# Fitting a nanobody to a 2'-5' RNA ligase family protein

How can a binder grip a surface where charged groups, exposed backbone and aromatic rings lie side by side? It must cover greasy patches while compensating polar groups for the water they lose. That is the problem posed by this loop-rich site on a 2'-5' RNA ligase family protein from a Planctomycetota bacterium. None of these nanobodies was made or tested; structures and outcomes alike are computed.

Target: MPFALELFFDPPCETRLRRVVQSLREAQLGGTVLIEDVKARFHITLAICDDADEAKMCDVVKELAYKTHSLPVILSSLGMFPSAESVLFLAPVVDQELLDVHREMYSRLSDFTTTPWKLYQPGRWVPHCTLALKLPRDGVQRALDHLMENTFPITGELVEIGVSEFDAGVVKRYVCSHALQ

Starting nanobody: EVQLVESGGGVVQPGGSLRLSCAASGFTFSEADMYWYRQAAGIERELIASINEEGRTYYVDSVKGRFTISRDNSENTMYLQMNSLRAEDTGLYYCAKRRYENAPHPPVGAGYYYWGQGTLVTVSS

A model of the two together, with the target as the first chain:
């Protein structure tokens, strides 16, 4: 089962993100899977792997949390990955501090895994906050119309780093987490 | 179409050896990370070994030192050499490959892996 290493938002920002997802729920797009329906917290994924020494992984996450300040975040754009799984997301403003945290996390993956997902390599990483998955093609315009009724950008802080274990897109457990400084 | 076909399972005595094979087709094998999973009766599949595109390997503690994963990119085949077999190694052995290895997002609903049909390993006296 894969593990995701994730950054989490402050509670006021999570509340605002929940309102955004509620506006999508009101669009009544059959077949669409909203991120909270798969038991996931709102997050930005730093990395994913298929194997892990869990004790070492959590030690690395703790070490990174201790040396990383909370990060300002501005979710300033809407995006879609138009694959068969059609993912709708909010994209952060990407600054050097976010890139540095990501590069540090990725550089430590070899301490606990041999199978990191290549999408998360520095230079390939597309940071995003997933709102919905499996968006039907004939509902894309309606979903965007509802989403744009919200006020953007959404601002907040990334305040926590943690690990989820998931199967078939559903979170099975949160393995460990630590507050950023 | 991605296909994974396991072979080499059978019945062995404790302390015996088996070599499993996974014949792969429908993707660029040399670029894929490959996995062996095991499923004992009544429990979920567990990862036991993996090998990445560069040939680096991972083993869970229960098999480390006894099992060796390898790949032959010219034959599109992955192997699992199993030595010093124990009763707790009994189960259905699956090879697996990530479905969306280079996709820009994790998949939902289809699972993360293609699976073979499995090959049965029974360790009993």
């Amino acid at each position: 089962m894969p593990f995701a290493l994730e950054l989490f938002f402050d509670p006021p920002c999570e509340t605002r993100l929940r309102r955004v997802v509620q506006s999508l729920r009101e669009a009544q797009l059959g077949g669409t899977v909203l991120i909270e329906d798969v038991k996931a917290r709102f997050h930005i994924t730093l990395a994913i792997c298929d194997d892990a020494d869990e004790a070492k992984m959590c030690d690395v996450v703790k070490e990174l949390a201790y040396k990383t300040h909370s990060l300002p975040v501005i979710l300033s754009s809407l995006g879609m990955f138009p694959s068969a799984e059609s993912v709708l997301f909010l994209a952060p403003v990407v600054d050097q501090e976010l890139l540095d945290v990501h590069r540090e996390m990725y550089s430590r993956l070899s301490d606990f895994t041999t199978t990191p997902w290549k999408l998360y390599q520095p230079g390939r990483w597309v940071p995003h906050c997933t709102l919905a998955l499996k968006l039907p093609r004939d509902g894309v315009q309606r979903a965007l119309d509802h989403l744009m009724e919200n006020t953007f950008p959404i601002t907040g802080e990334l305040v926590e780093i943690g690990v989820s274990e998931f199967d078939a897109g559903v979170v099975k457990r949160y393995v460990c987490s630590h507050a950023l400084q | 179409e991605v296909q994974l076909v396991e072979s080499g399972g059978g019945v062995v005595q404790p302390g015996g050896s088996l070599r499993l094979s996974c014949a792969a087709s429908g993707f660029t094998f040399s670029e894929a990370d490959m996995y062996w999973y095991r499923q004992a009766a009544g429990i979920e599949r567990e990862l036991i070994a993996s090998i990445n595109e560069e040939g680096r390997t991972y083993y869970v503690d229960s098999v480390k030192g006894r099992f060796t994963i390898s790949r032959d990119n010219s034959e599109n085949t992955m192997y699992l050499q199993m030595n010093s077999l124990r009763a707790e190694d009994t189960g259905l052995y699956y090879c697996a490959k990530r479905r969306y290895e280079n996709a820009p997002h994790p998949p939902v609903g289809a699972g993360y892996y293609y699976w073979g049909q499995g090959t049965l390993v029974t360790v009993s006296s």

Numbering runs sequentially along each chain, without an antibody scheme. Every swap is made in the binder, and each design is compared with the parent, the best design so far.

## 1. Arg98Met/Tyr113Ser

In CDR3, Arg98 forms a salt bridge with the target's Asp50, hydrogen-bonds to its Thr115 backbone and rests against its Trp117. Binder Tyr113 also hydrogen-bonds to that aspartate. Does Arg98Met/Tyr113Ser weaken or strengthen the predicted grip?

Result: It weakens the predicted grip. No reliable pose emerges. Losing both partners of target Asp50 may be responsible, but the swaps cannot be separated.

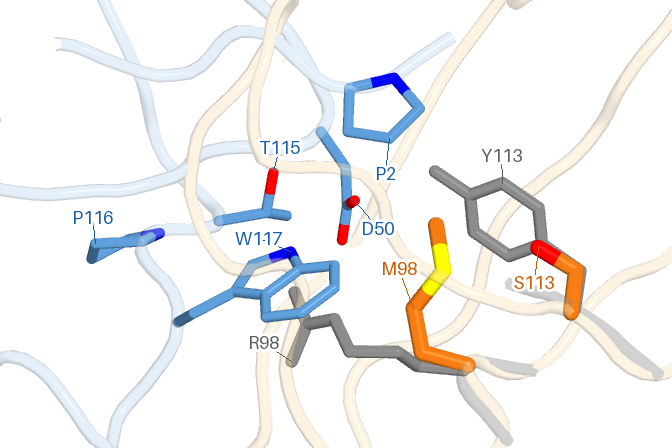
Arg98Met/Tyr113Ser is laid onto the parent's pose, with old side chains gray, new ones orange, and target residues including Asp50, Thr115 and Trp117 blue. Throughout, dashed lines are the polar contacts of just the one model drawn; a bond that most other predictions lack is treated as absent in the text.

## 2. Arg98Ala

Is Arg98Ala alone, trimming the side chain that meets target Asp50, Thr115 and Trp117, likely to hurt the interaction?

Result: Yes, it is predicted to hurt. The binder's placement becomes uncertain, plausibly because a methyl group supplies neither charge nor hydrogen bonds.

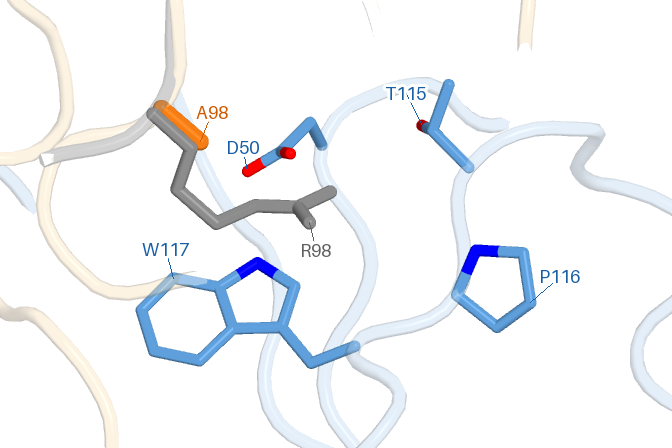
Arg98Ala is overlaid on the parent's pose beside target Asp50, Thr115 and Trp117.

## 3. Pro104Ile

Pro104 in CDR3 lies against target Phe81. Does Pro104Ile reduce predicted binding?

Result: No, predicted binding increases, and this design becomes the parent. Ile104 touches target Phe81 and Leu119, and its backbone hydrogen-bonds to target Tyr120. Binder Tyr58 also gains packing and a hydrogen bond with target Ala52. Isoleucine's reach and backbone NH, which proline lacks, may help in this background.

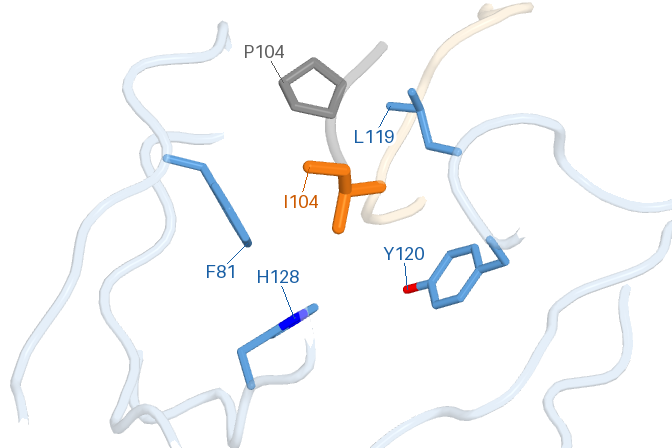
Pro104Ile appears with target Phe81, Leu119 and Tyr120, the old binder laid onto the new pose.

## 4. Tyr58Phe

Tyr58 in CDR2 covers target Asp51, Ala52 and Asp53, hydrogen-bonding to the alanine's backbone. Is Tyr58Phe expected to bind more tightly or more loosely than the parent?

Result: Neither; predicted binding is similar, and the parent stays. Phenylalanine covers the same residues without the hydrogen bond, suggesting that the hydroxyl is dispensable.

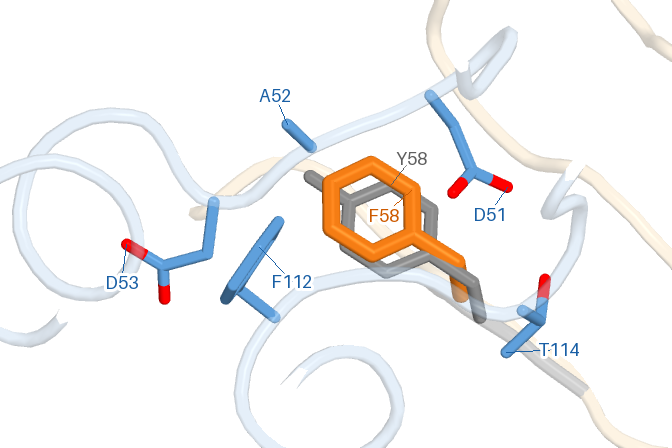
Tyr58Phe is shown with target Asp51, Ala52 and Asp53.

## 5. Pro107Asn

Pro107 in CDR3 only grazes target Glu85, Ala168 and Gly169. Does Pro107Asn damage the modelled interface?

Result: Yes, predicted binding suffers badly, with no dependable pose. Such light contacts hardly explain the loss; proline may instead hold the loop in shape.

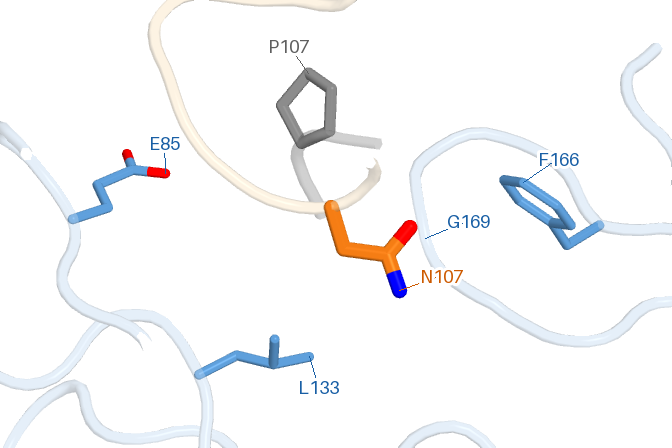
Pro107Asn appears with target Glu85, Leu133, Phe166 and Gly169.

## 6. Thr57Leu

Thr57 in CDR2 brushes target Thr114. Does Thr57Leu leave predicted binding unchanged?

Result: Yes, the prediction is essentially unchanged, and the swap is not kept. Leucine makes the same glancing contact, so this position seems peripheral.

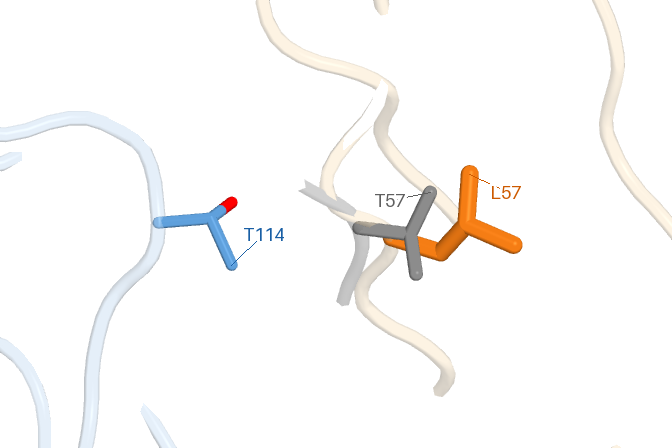
Thr57Leu is shown beside target Thr114.

## 7. Asn52Gln

Asn52 in CDR2 hydrogen-bonds to the backbone of target Thr114. Does Asn52Gln weaken or strengthen the computed grip?

Result: It weakens the computed grip and leaves the pose unsettled. Glutamine keeps the amide, but its extra methylene may push that group out of register.

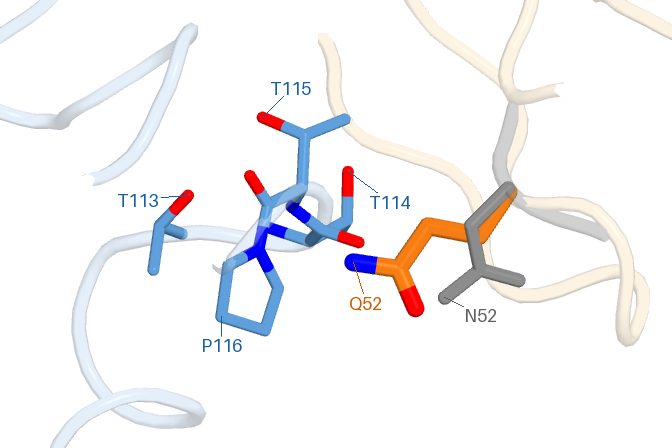
Asn52Gln is laid onto the parent's pose near target Thr113, Thr114 and Thr115.

## 8. Asp33Glu/Ala110Leu

Asp33 in CDR1 rests on target Thr115, while Ala110 in CDR3 just reaches target Ala168. Is Asp33Glu/Ala110Leu likely to hurt the interaction?

Result: Yes, the predicted harm is large, and the new contacts cannot be assigned. Both side chains grow, so crowding is possible, though neither can be singled out.

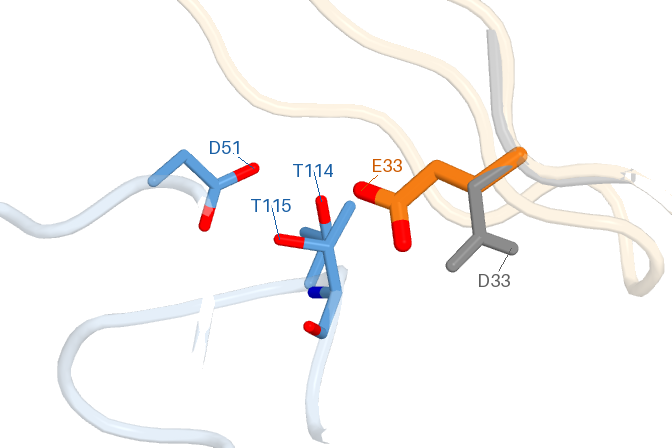
Asp33Glu is overlaid on the parent's pose beside target Asp51, Thr114 and Thr115.

## 9. Tyr58Gly/Asn102Ser

Tyr58 lies across target Asp51, Ala52 and Asp53, and Asn102 in CDR3 skims target Leu119. Does Tyr58Gly/Asn102Ser reduce predicted binding?

Result: Yes, predicted binding falls. Gly58 merely brushes target Thr114, and Ser102 still skims target Leu119. Binder Asp33 trades packing on target Thr115 for a salt bridge with target Lys118. The missing ring is the likelier cause, though the pairing leaves that unproven.

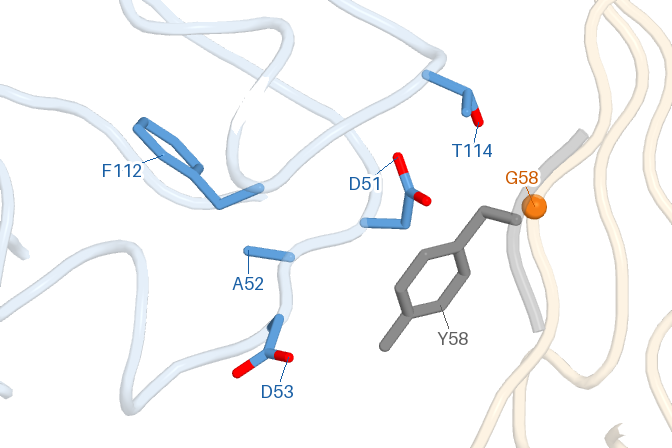
Tyr58Gly appears with target Asp51, Ala52, Asp53 and Thr114.

## 10. Pro107Val

Pro107 makes only faint contact with target Glu85, Ala168 and Gly169. Is Pro107Val expected to bind more tightly or more loosely than the parent?

Result: More loosely, by prediction, and without a clear pose. Nonpolar valine falls short, as polar asparagine does, which points to proline's backbone constraint.

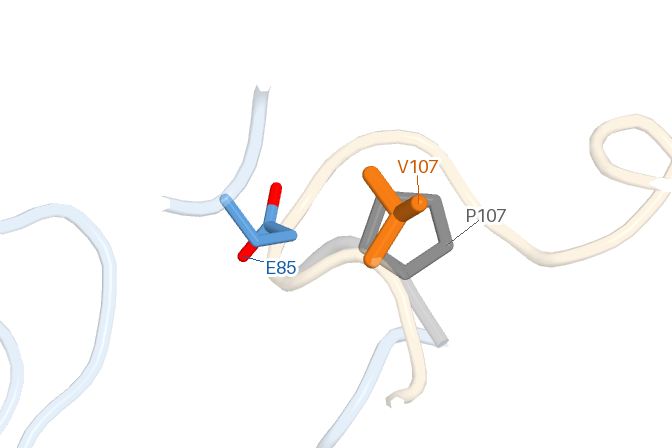
Pro107Val is shown near target Glu85.

## 11. Arg98Leu

Arg98 engages target Asp50, Thr115 and Trp117. Does Arg98Leu damage the modelled interface?

Result: Yes, predicted binding suffers severely, and the binder cannot be placed reliably. Greasy bulk apparently cannot replace arginine's charge and hydrogen bonding.

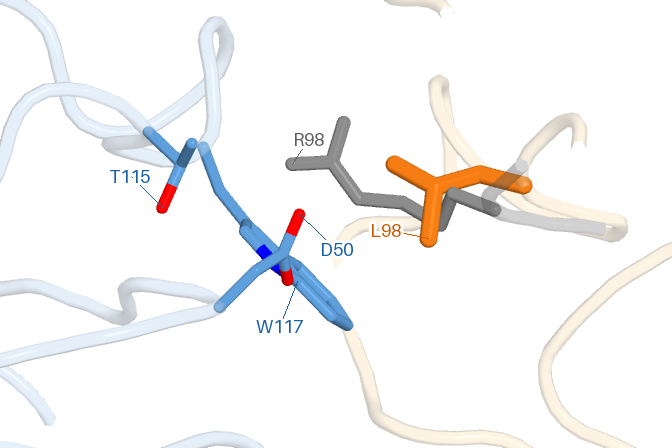
Arg98Leu appears with target Asp50, Thr115 and Trp117.

## 12. Glu101Tyr

Glu101 in CDR3 has no consistent contact with the target. Does Glu101Tyr leave predicted binding unchanged?

Result: No, predicted binding goes down sharply, and the pose is uncertain. The contacts do not explain this; altered loop shape is one possibility.

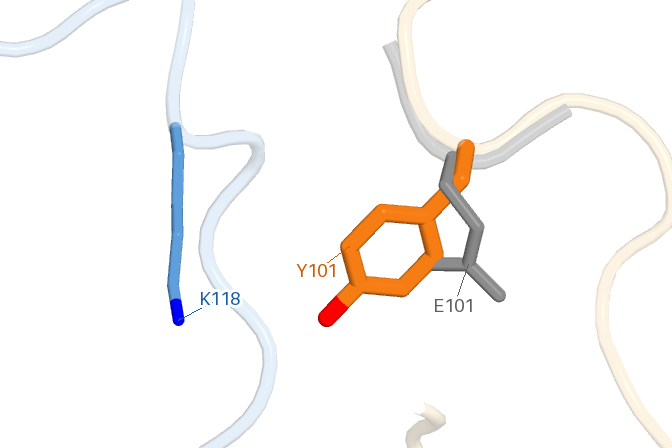
Glu101Tyr is shown with target Lys118.

## 13. Tyr113Arg

In this parent, Tyr113 only grazes target Asp50. Does Tyr113Arg weaken or strengthen the predicted grip?

Result: It weakens the predicted grip, leaving no trustworthy pose. A nearby acid does not guarantee a useful salt bridge, and tyrosine may help support CDR3.

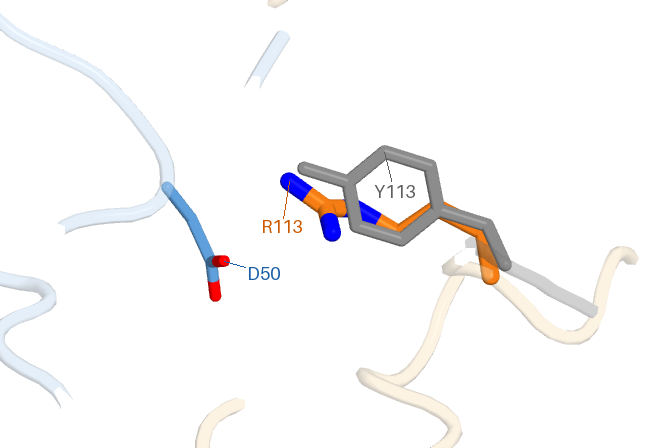
Tyr113Arg appears beside target Asp50.

## 14. Asp33Pro

Asp33 sits against target Thr115. Is Asp33Pro likely to hurt the interaction?

Result: No, it is predicted to help, and this design becomes the parent. Pro33 scarcely reaches target Thr115, so added contact is not the explanation. Proline may stiffen CDR1, or removing a negative charge may ease the approach to target Asp50 and Asp51.

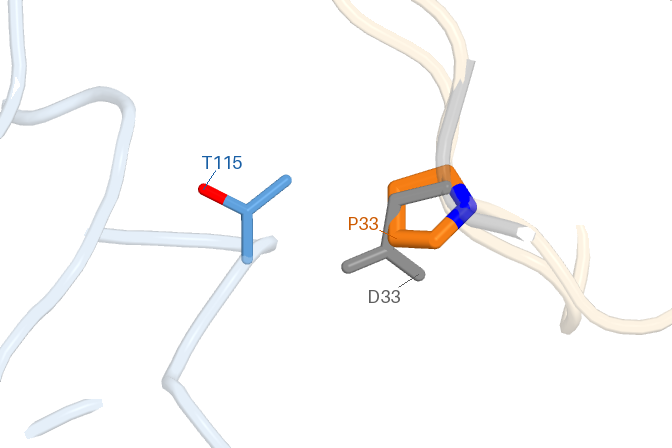
Asp33Pro is shown beside target Thr115.

## 15. Pro106Ser

Pro106 in CDR3 nestles against target Trp117 and Phe166. Does Pro106Ser reduce predicted binding?

Result: No, predicted binding holds, and the parent stays. Ser106 has no lasting contact, and binder Ile104, His105 and Gly109 lose interactions with target Tyr120, Leu133 and Ala168, respectively. A hydrogen bond gained between binder Tyr113 and target Asp50 may compensate.

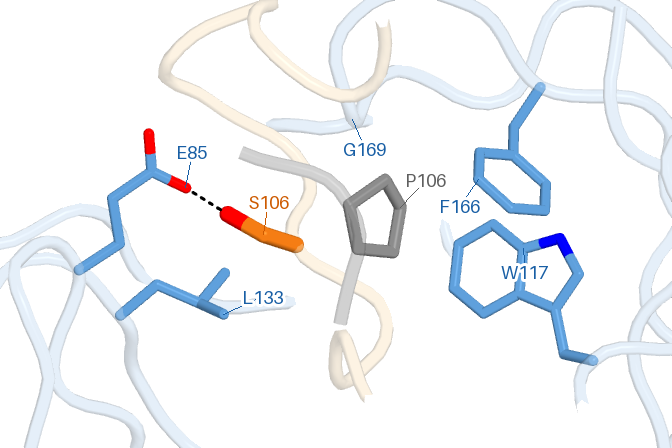
Pro106Ser appears with target Trp117, Leu133 and Phe166.

## 16. Ser50Thr

Ser50 in CDR2 hydrogen-bonds to target Asp51 and Thr114. Is Ser50Thr expected to bind more tightly or more loosely than the parent?

Result: Neither; it is predicted to bind about as well, and is not kept. Thr50 leans on target Asp51, and this packing perhaps offsets the lost hydrogen bonds.

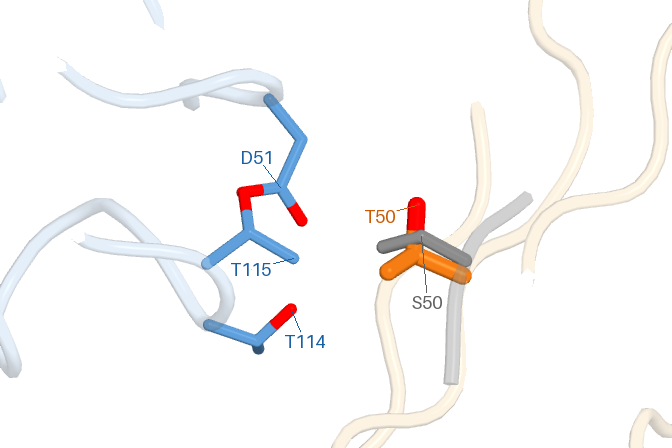
Ser50Thr is shown with target Asp51, Thr114 and Thr115.

## 17. Arg98Tyr/Tyr113Phe

Arg98 still engages target Asp50, Thr115 and Trp117, while Tyr113 brushes target Met1 and Asp50. Does Arg98Tyr/Tyr113Phe damage the modelled interface?

Result: Yes, predicted binding suffers greatly, and no convincing pose remains. Losing the salt bridge would fit the other Arg98 swaps, although Tyr113Phe may contribute.

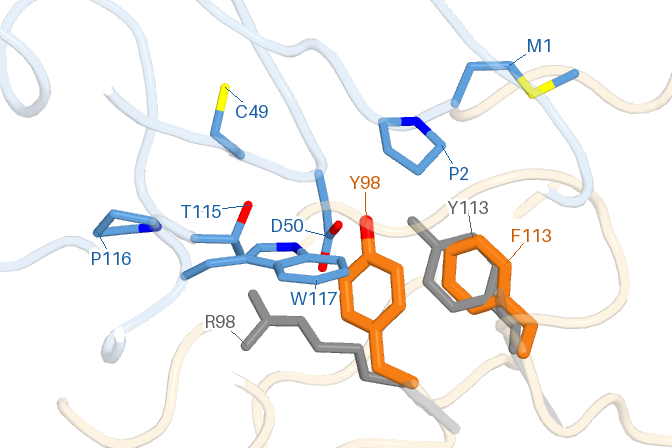
Arg98Tyr/Tyr113Phe is laid onto the parent's pose near target Met1, Asp50, Thr115 and Trp117.

## 18. Tyr58Phe/Ile104Pro

Tyr58 covers target Asp51 through Asp53 and hydrogen-bonds to the target's Ala52 backbone. Ile104 touches target Phe81 and Leu119, its backbone bonding to target Tyr120. Does Tyr58Phe/Ile104Pro leave predicted binding unchanged?

Result: No, predicted binding goes up, and both swaps are kept. Phe58 covers target Asp51 and Ala52, while Pro104 makes no persistent contact. Binder Tyr113 gains a hydrogen bond to target Asp50, but binder Ser50 loses its bond to target Thr114, and binder Ala103 and Pro106 leave target Trp117. These contacts do not readily explain the gain, and neither swap can take sole credit.

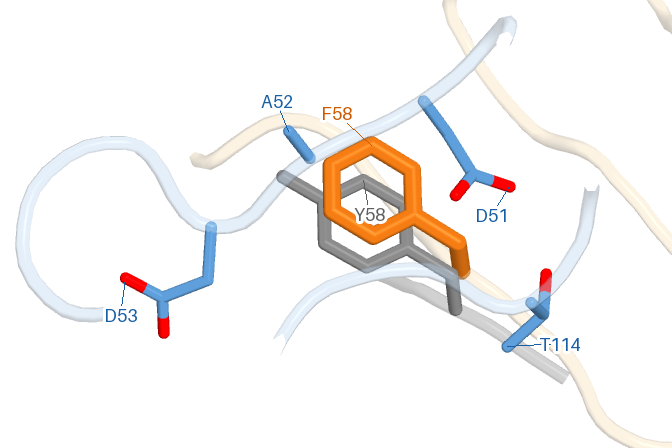
Tyr58Phe appears with target Asp51, Ala52, Asp53 and Thr114.

## What this target wants

Design 18 is the best overall, predicted to bind far better than the start, with moderate confidence in its modelled interface. Because position 104 returns to proline, it differs from the start only by Asp33Pro/Tyr58Phe.

Final nanobody: EVQLVESGGGVVQPGGSLRLSCAASGFTFSEAPMYWYRQAAGIERELIASINEEGRTFYVDSVKGRFTISRDNSENTMYLQMNSLRAEDTGLYYCAKRRYENAPHPPVGAGYYYWGQGTLVTVSS

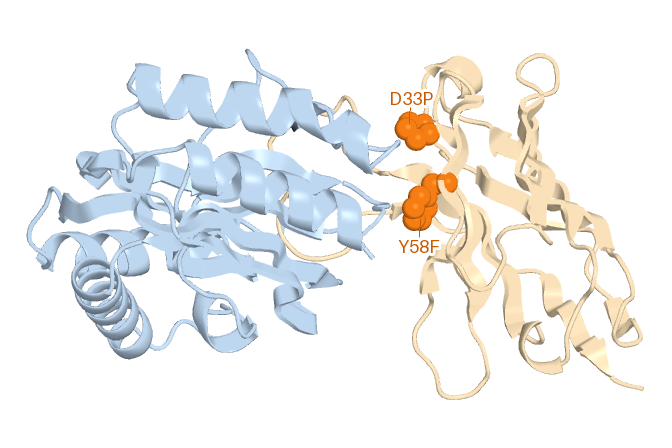
The final complex shows the target in pale blue and the binder in pale orange, with Asp33Pro and Tyr58Phe as orange spheres.

The predictions favor precise polar partners for the target's loops. Binder Arg98, Tyr35 and Tyr113 converge on target Asp50, while Arg98 and the short amide of binder Asn52 bond to the backbone of target Thr115 and Thr114, respectively. Nearby, binder Pro107, Val108 and Tyr112 cover target Trp117, Val87 and Phe166. Binder Glu44 and Glu53 pair with target Lys172 and Lys118, though no swap probes those bridges.

On the binder, the predictions also favor proline at 33 and 107 and an aromatic ring at 58, with no need for its hydroxyl. Positions 50, 57 and 106 tolerate the swaps tried, and the preference at 104 seems to depend on context. The predictions argue against replacing Arg98 with a neutral residue, lengthening Asn52, putting arginine at 113 or tyrosine at 101, and enlarging 33 and 110 together. A residue that hardly meets the target is not necessarily free to change.